# Fitting a nanobody to an Hpt domain

Our target is an Hpt domain-containing protein from Colwelliaceae, though the sequence we use may be just one domain of it. The site is mostly helical, with a short stretch of loop, and it mixes hydrophobic side chains with polar and acidic ones.

Here is the target: MSKDQAQVLNKDVMINLIGNEPETIKQFEVDFIKQAHQAMKTIITQYNTNNFTEIKETAHFLKTSAHAIGAEQTAALLEKLEEISASHDKEKCKEYIILINNAIKQVYKVIIDEN

And here is our starting nanobody: EVQLVESGGGLVQAGGSLRLFCAASGFTSDDNLDAWLRQAPGKRREWVATIWSGGSTKYADSVKDRFTISRDNAKNTVSLQMNSLKPEDTAIYFCARAQYIQYRGLLRLSVYWGQGTQVTVSS

Predicted complex (target, then binder):
């Protein structure tokens, strides 16, 4: 059941945890992007080698980080990838890997949109 | 495996003082960001204070100059000294810790929460 409209990046998640700390929050957001790119390269390798259990584990790991910084759309897609990987549906895994990469790009655009 | 446990809550008269403790176990002593938050009856949880691993601190305007956050790395505890307490400080107080967890060459930001300790300030 969907709770709310998932945001590309919900800025309030970190603010409500640590206060209005823009430099610290930005560092967490930038670190997420770096780790997300690396995790997606790992997932692509796992996809190419049919390691569906490992895709599920890597997607779960990144989903936690996405939630922590408020990347809600990315987290929702990673949750779908976890489910799809558990059912060994390779064709849908490919679709969601593409969707997740695009969602990560959208998070990056939001992060750099500050003048 | 990791755990945060708050203690030190209780009933105190307005104008009084109370010290909260947050005991951390199962964590490594890497860079941590520790925070206190509170939730008053019928309200959203709100941020109170933060302390970074380097010792710098920040406070919500509503508690600035009355509350002090501190950390004892040897005991792995975070404290919140609360002075000049007011009835509006009545809330459940939670500690939280943000740290990076490493997994197979990846880093992930993880946030952990305690279960809370009740502070009641009577007028």
């Amino acid at each position: 059941m969907s709770k709310d409209q998932a945001q590309v990046l919900n800025k309030d998640v970190m603010i409500n945890l640590i206060g209005n700390e823009p430099e610290t929050i930005k560092q967490f957001e930038v670190d997420f992007i770096k780790q997300a790119h690396q995790a997606m390269k790992t997932i692509i390798t796992q996809y190419n080698t049919n390691n569906f259990t490992e895709i599920k584990e890597t997607a779960h790991f990144l989903k936690t980080s996405a939630h922590a910084i408020g990347a809600e759309q990315t987290a929702a897609l990673l949750e779908k990838l976890e489910e799809i990987s558990a059912s060994h549906d390779k064709e849908k895994c490919k679709e969601y890997i593409i969707l997740i990469n695009n969602a990560i790009k959208q998070v990056y655009k939001v992060i750099i949109d500050e003048n | 495996e990791v755990q945060l446990v708050e203690s030190g809550g209780g009933l105190v008269q307005a104008g009084g003082s109370l010290r909260l403790f947050c005991a951390a176990s199962g964590f490594t002593s890497d860079d941590n960001l520790d925070a206190w938050l509170r939730q008053a009856p019928g309200k959203r949880r709100e941020w109170v204070a933060t302390i970074w691993s380097g010792g710098s601190t920040k406070y919500a305007d509503s508690v600035k100059d009355r509350f002090t956050i501190s950390r004892d790395n040897a005991k792995n505890t975070v404290s919140l000294q609360m002075n000049s307490l007011k009835p509006e400080d009545t809330a459940i107080y939670f500690c939280a810790r943000a740290q990076y967890i490493q997994y197979r060459g990846l880093l992930r930001l993880s946030v952990y929460w305690g279960q809370g300790t009740q502070v009641t300030v009577s007028s």

We number each chain sequentially, without an antibody numbering scheme. Every structure and outcome here is computed rather than measured, with each effect judged by comparing predicted interfaces.

At the start, the binder's CDR3 runs across target F28, D31, Q35 and F61, while its framework meets target L17 and I18 and its CDR2 reaches target E21. All mutations are in the binder. Each mutant is built on, and compared with, the best design so far, which we call the reference.

## 1. L107N

What L107N does, basically, is leave predicted binding as it was. This CDR3 leucine rests against target Q35 and also makes a backbone hydrogen bond with it. Asparagine gives up the packing but keeps the bond, so the leucine side chain seems to contribute little. We stay with the starting design.

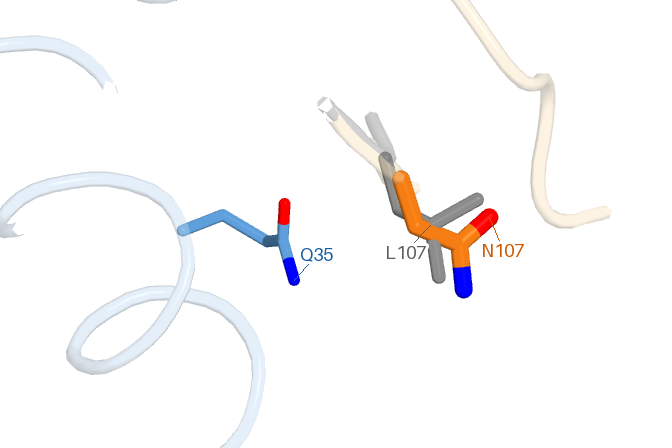
L107N beside target Q35, with the old side chain in gray, the new one in orange and target residues in blue. Throughout, dashed lines are the polar contacts of just the one model drawn; the description keeps to bonds found in a majority of the models.

## 2. Y103F

The modeled complex suggests that Y103F, versus the reference, does not change binding to the target. This CDR3 tyrosine lies against target F61 and hydrogen-bonds to target E57. Phenylalanine lacks the hydroxyl and keeps only the ring contact, so that bond looks dispensable. The reference stands.

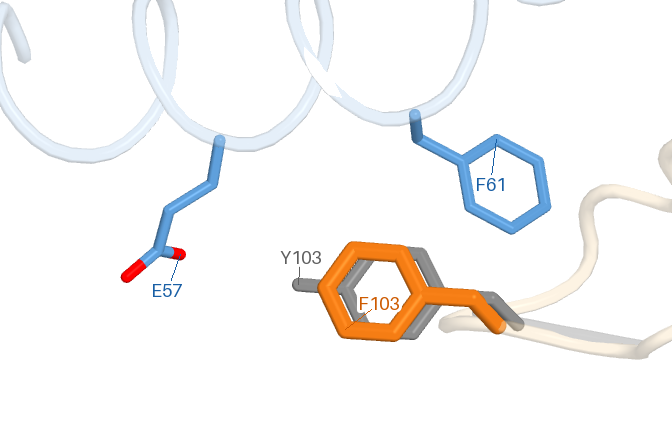
Y103F with target E57 and F61.

## 3. K58R

Applied to the reference, K58R is predicted to be binding-neutral. Lysine and arginine both make a salt bridge from CDR2 to target E21, and apparently either positive group will do. We keep the lysine.

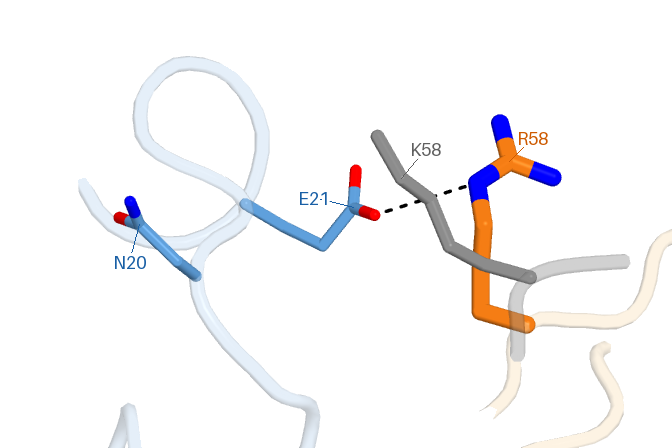
K58R near target N20 and E21.

## 4. A98L

Adding A98L to the binder is expected to make binding much tighter. The alanine, at the start of CDR3, has no lasting contact with the target. Leucine reaches target L17, I18 and F28, probably filling a hydrophobic gap that a methyl group leaves open. Burying such surface away from water is a classic way to stabilize a complex.

Elsewhere, binder T50 now touches target I18 and binder W52 hydrogen-bonds to target T24, although binder L109 loses target M14. This mutant becomes our reference.

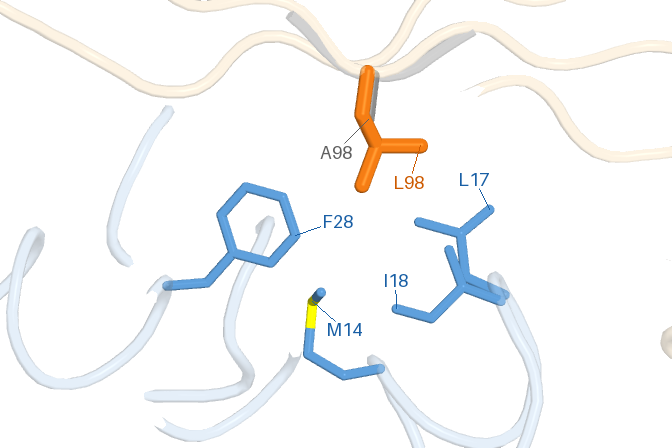
A98L among target M14, L17, I18 and F28.

## 5. Y100K+L107N

What Y100K+L107N does is reduce predicted binding. In CDR3, lysine 100 still touches target F28 and replaces the tyrosine's hydrogen bond to target D31 with a salt bridge. Asparagine 107 only grazes the target, and binder R104 loses its salt bridge to target E57.

L107N alone was neutral on the starting design, so we might suspect the loss of the aromatic ring, but this pair doesn't isolate it. Notice that a new salt bridge is no guarantee of improvement. We take neither mutation.

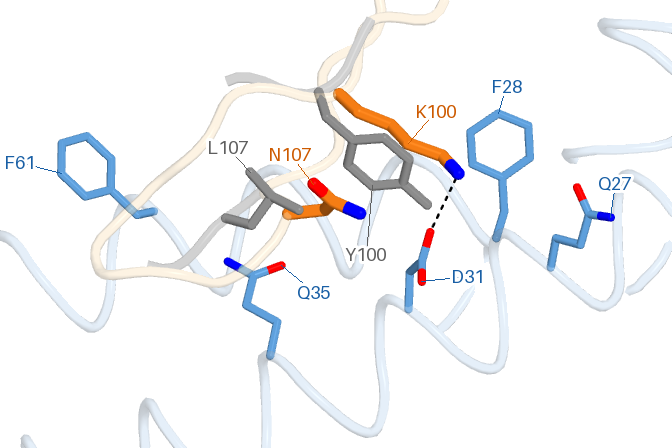
Y100K+L107N with target F28, D31 and Q35.

## 6. W52S

The modeled complex suggests that W52S leaves binding about where it is. The CDR2 tryptophan lies against target E21 and T24 and hydrogen-bonds to the latter, while serine holds on to neither. So a large residue can sit at the interface and apparently add little. The reference keeps W52.

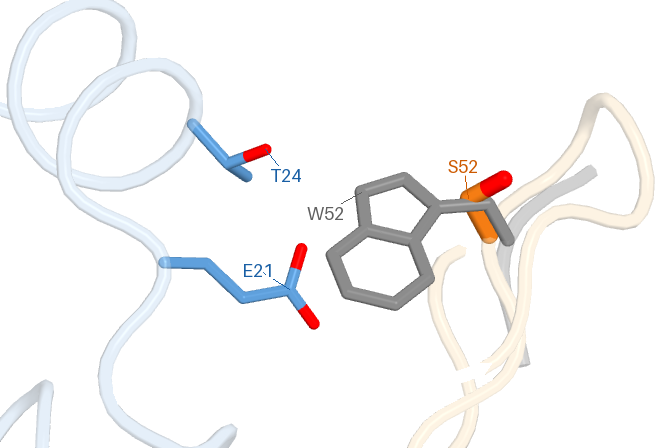
W52S beside target E21 and T24.

## 7. L109S

Applied to the reference, L109S strongly disfavors predicted binding. This CDR3 leucine nestles against target F28 and A68, with a backbone hydrogen bond to target S65. With serine, the binder can't be placed reliably on the target, so we can't describe new contacts. A reasonable inference is that the leucine is a hydrophobic anchor that a small polar residue can't replace. It stays.

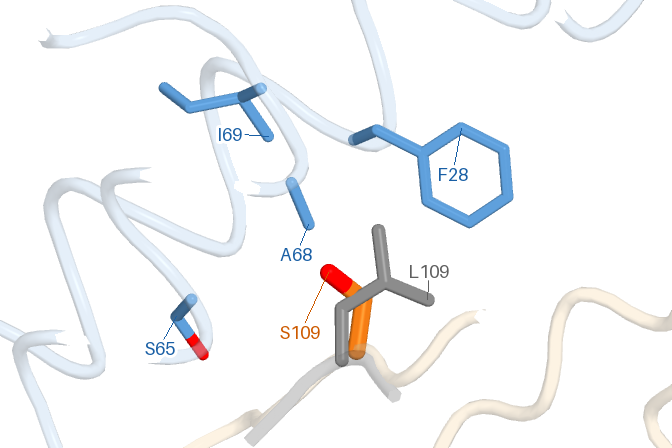
L109S, laid onto the earlier design's pose, with target F28, S65, A68 and I69.

## 8. W52L

Adding W52L should make no real difference to computed binding. Leucine merely brushes target E21 and T24, and the tryptophan's hydrogen bond is gone. Together with the serine mutant, this suggests a tolerant spot in CDR2. Our reference is unchanged.

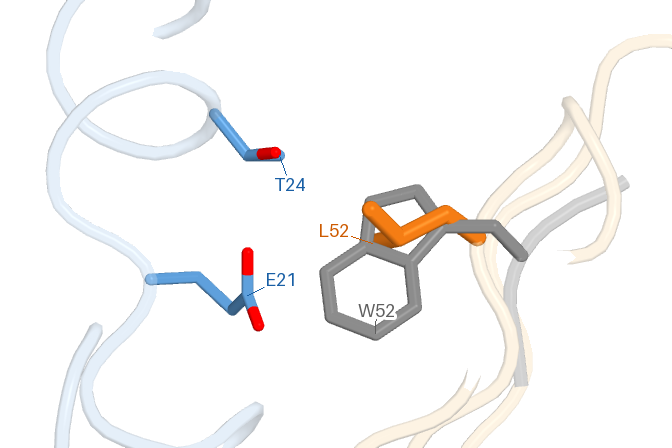
W52L beside target E21 and T24.

## 9. D34N+L107W

What D34N+L107W does, basically, is boost predicted binding. Where leucine 107 touches only target Q35, the broad tryptophan ring covers target D31 as well. Position 34, in CDR1, makes no stable target contact before or after. Around them, binder N32 gains target F28 and binder R108 hydrogen-bonds to the backbone of target F61, while binder L109 lets go of target S65 and A68.

It's tempting to credit the tryptophan, but removing the charge at 34 could matter indirectly, and we can't separate them. Both go into the new reference.

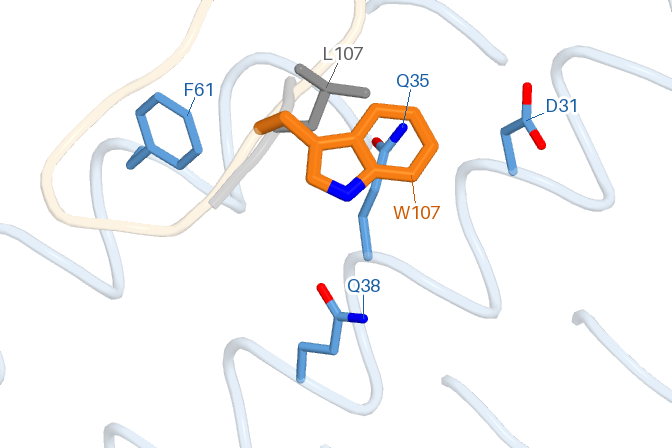
L107W with target D31, Q35, Q38 and F61.

## 10. L106Q+V111L

The modeled complex suggests that L106Q+V111L loosens binding a great deal. Both positions are in CDR3. Leucine 106 contacts target Q38, A39 and F61, and glutamine retains only Q38. At 111, leucine keeps target L17 and adds target A68, while binder W47 loses its hydrogen bond to the backbone of target I18.

A polar amide may suit the nonpolar surface at 106 poorly, or extra bulk at 111 may shift the binder. We discard the pair.

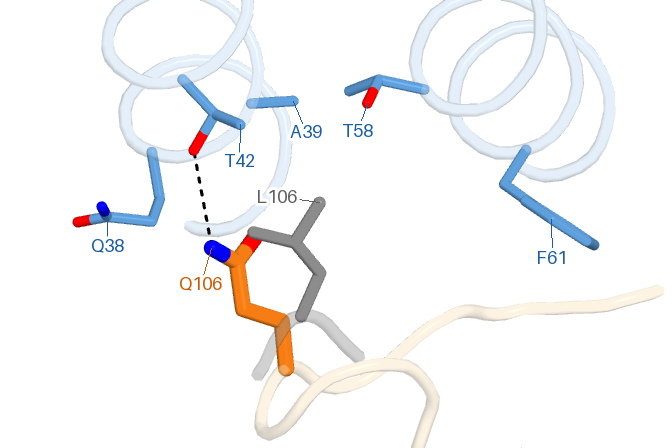
L106Q among target Q38, A39, T42, T58 and F61.

## 11. Y103F

Applied to the current reference, Y103F is again neutral for predicted binding. Phenylalanine loses the hydrogen bond to target E57 but sits against both that residue and target F61. Once more the hydroxyl appears optional, and the reference stays as it is.

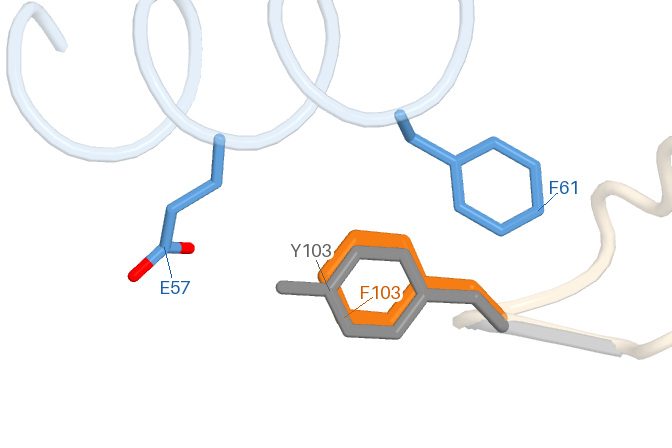
Y103F next to target E57 and F61.

## 12. Y103S+L106F

Adding Y103S+L106F is expected to make binding weaker. Serine 103 still touches target F61 but has no bond to target E57. Phenylalanine 106 keeps the leucine's partners and adds target T58. Meanwhile, binder W107 loses target D31, and binder R108 loses its bond to the backbone of target F61.

Perhaps the larger residue at 106 displaces its neighbors, or perhaps the ring at 103 is missed. Neither mutation is kept.

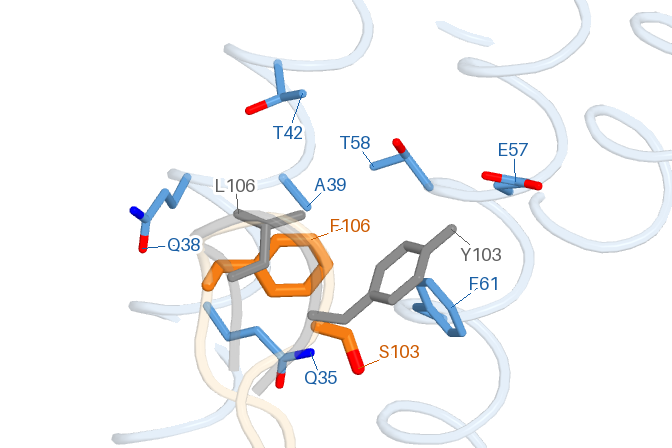
Y103S+L106F with target Q38, A39, E57, T58 and F61.

## 13. Y103N+W107Y

What Y103N+W107Y does is lower the predicted affinity. Asparagine 103 stays in touch with target F61 without bonding to target E57. Tyrosine 107 leans on target Q35 and gains a backbone hydrogen bond there, but no longer covers target D31. Both side chains shrink, so lost aromatic surface is a plausible cause, though we can't divide the cost between them. The reference holds.

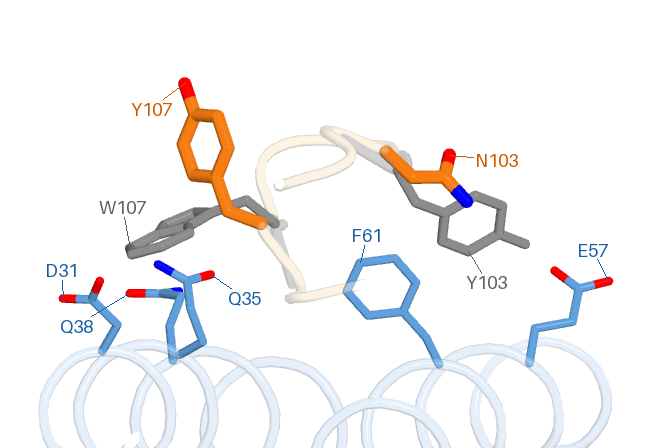
Y103N+W107Y with target D31, Q35, E57 and F61.

## 14. L106I

The modeled complex suggests that L106I, versus the reference, loosens binding. Isoleucine keeps target A39 and F61 but trades target Q38 for T42, and binder W107 slips off target D31. These side chains are isomers, with isoleucine branching closer to the backbone, so shape seems to matter here beyond hydrophobicity. We keep leucine.

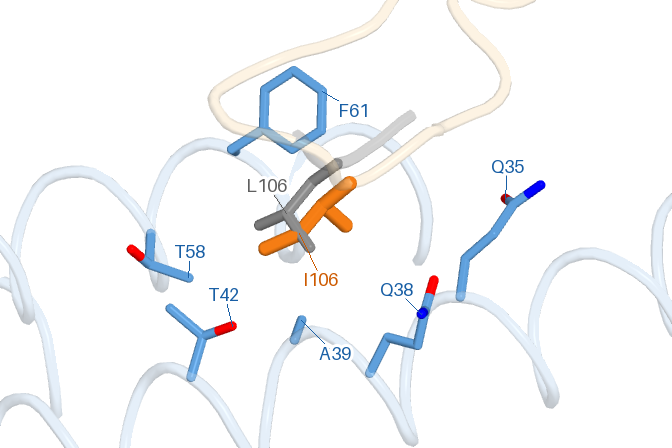
L106I among target Q38, A39, T42 and F61.

## 15. Y100L+Y103K

Applied to the reference, Y100L+Y103K is predicted to disfavor binding heavily. Tyrosine 100 lies against target F28 and D31 and hydrogen-bonds to the aspartate. Leucine loses all of that and just skims target Q35. Lysine 103 touches target F61 but forms no salt bridge with target E57, despite the opposite charges.

This fits an important role for binder Y100, with the caution that two rings disappear at once. We retain both tyrosines.

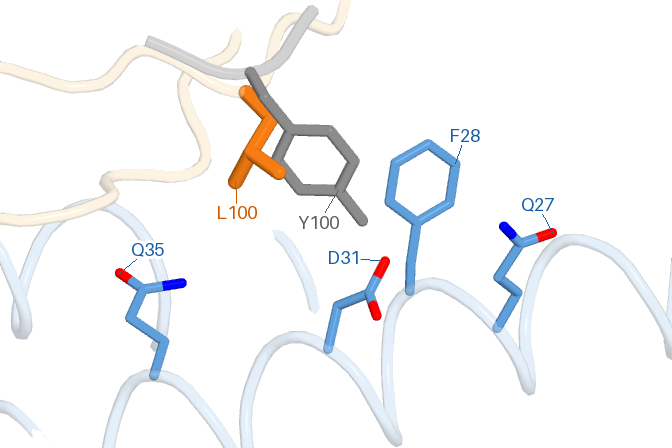
Y100L with target Q27, F28, D31 and Q35.

## 16. Y103N+W107G

Adding Y103N+W107G should make modeled binding far weaker. Glycine 107 offers only a backbone hydrogen bond to target Q35, and asparagine 103 has no persistent partner. Binder Y100 also loses its bond to target D31, and binder L106 comes away from target A39 and F61.

Mutant 13 differs only in having tyrosine at 107, and it suffers less. So glycine likely adds to the damage, by removing packing or making the loop too flexible. We leave this pair behind.

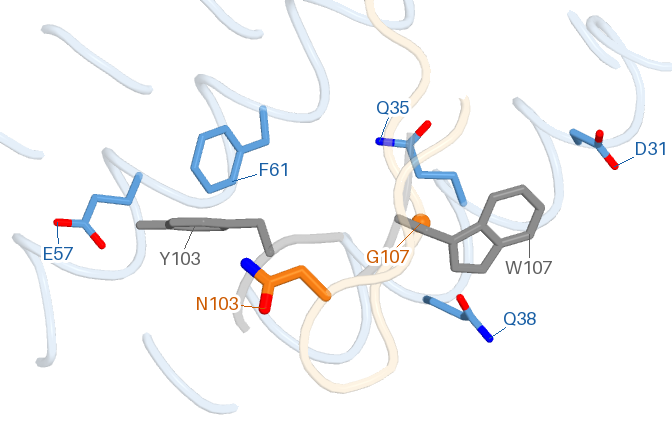
Y103N+W107G with target D31, Q35, E57 and F61.

## 17. R108F

What R108F does, basically, is improve predicted binding. This CDR3 arginine lies along target F61, T64 and S65, hydrogen-bonding to T64 and the backbone of F61. Phenylalanine gives up those bonds and settles against target A39, F61 and L62. Nearby, binder R104 moves its salt bridge from target E57 to E54, binder L106 loses target F61, and binder W107 loses target D31.

Burying a ring in this nonpolar patch seems to outweigh those losses. We carry R108F forward.

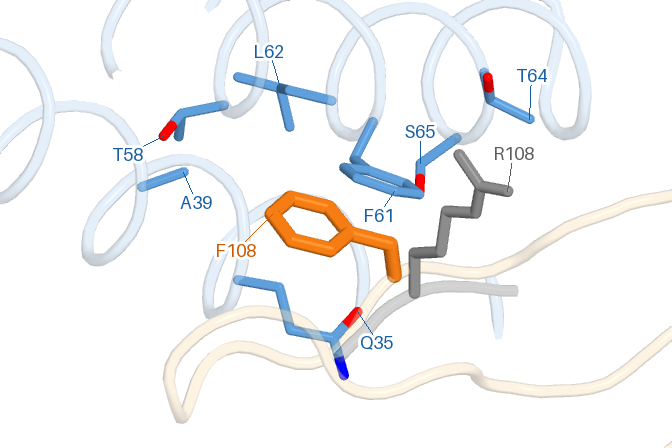
R108F among target A39, F61, L62, T64 and S65.

## What this target wants

Our best design overall carries D34N+A98L+L107W+R108F, and it is predicted to bind far better than the start.

Here is its sequence: EVQLVESGGGLVQAGGSLRLFCAASGFTSDDNLNAWLRQAPGKRREWVATIWSGGSTKYADSVKDRFTISRDNAKNTVSLQMNSLKPEDTAIYFCARLQYIQYRGLWFLSVYWGQGTQVTVSS

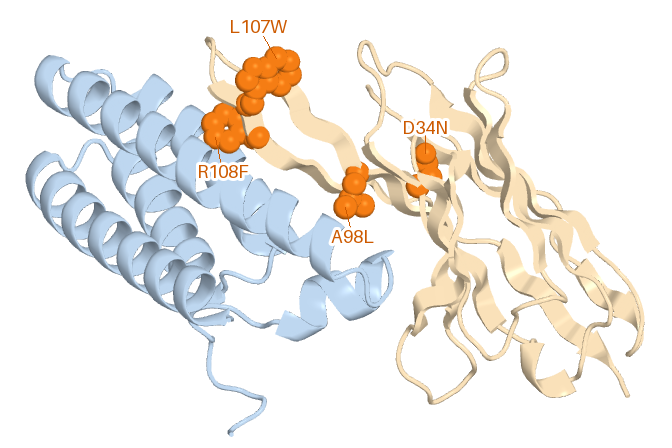
The whole final complex, with the target in pale blue, the binder in pale orange and the side chains of D34N+A98L+L107W+R108F as orange spheres.

Above all, the predictions favor a CDR3 with well-fitted hydrophobic side chains. Single mutations support leucine at binder 98 against target L17, I18 and F28, and leucine at binder 109 against target F28 and A68. They also support phenylalanine at binder 108 against target A39, F61 and L62, and leucine over isoleucine at binder 106.

The predictions lean toward aromatic residues at binder 100, 103 and 107 too: tyrosine facing target F28 and D31, tyrosine or phenylalanine on target F61, and tryptophan, respectively. That case rests largely on paired mutations. Binder W107 arrives together with N34, and neither has a steady target contact in the final model, so those contacts don't explain their benefit.

In the binder's CDR2, position 52 tolerates smaller residues and 58 takes lysine or arginine. What the predictions caution against is putting small or polar residues at the CDR3 anchors, putting glycine at binder 107, and counting on a new salt bridge to make up for lost packing.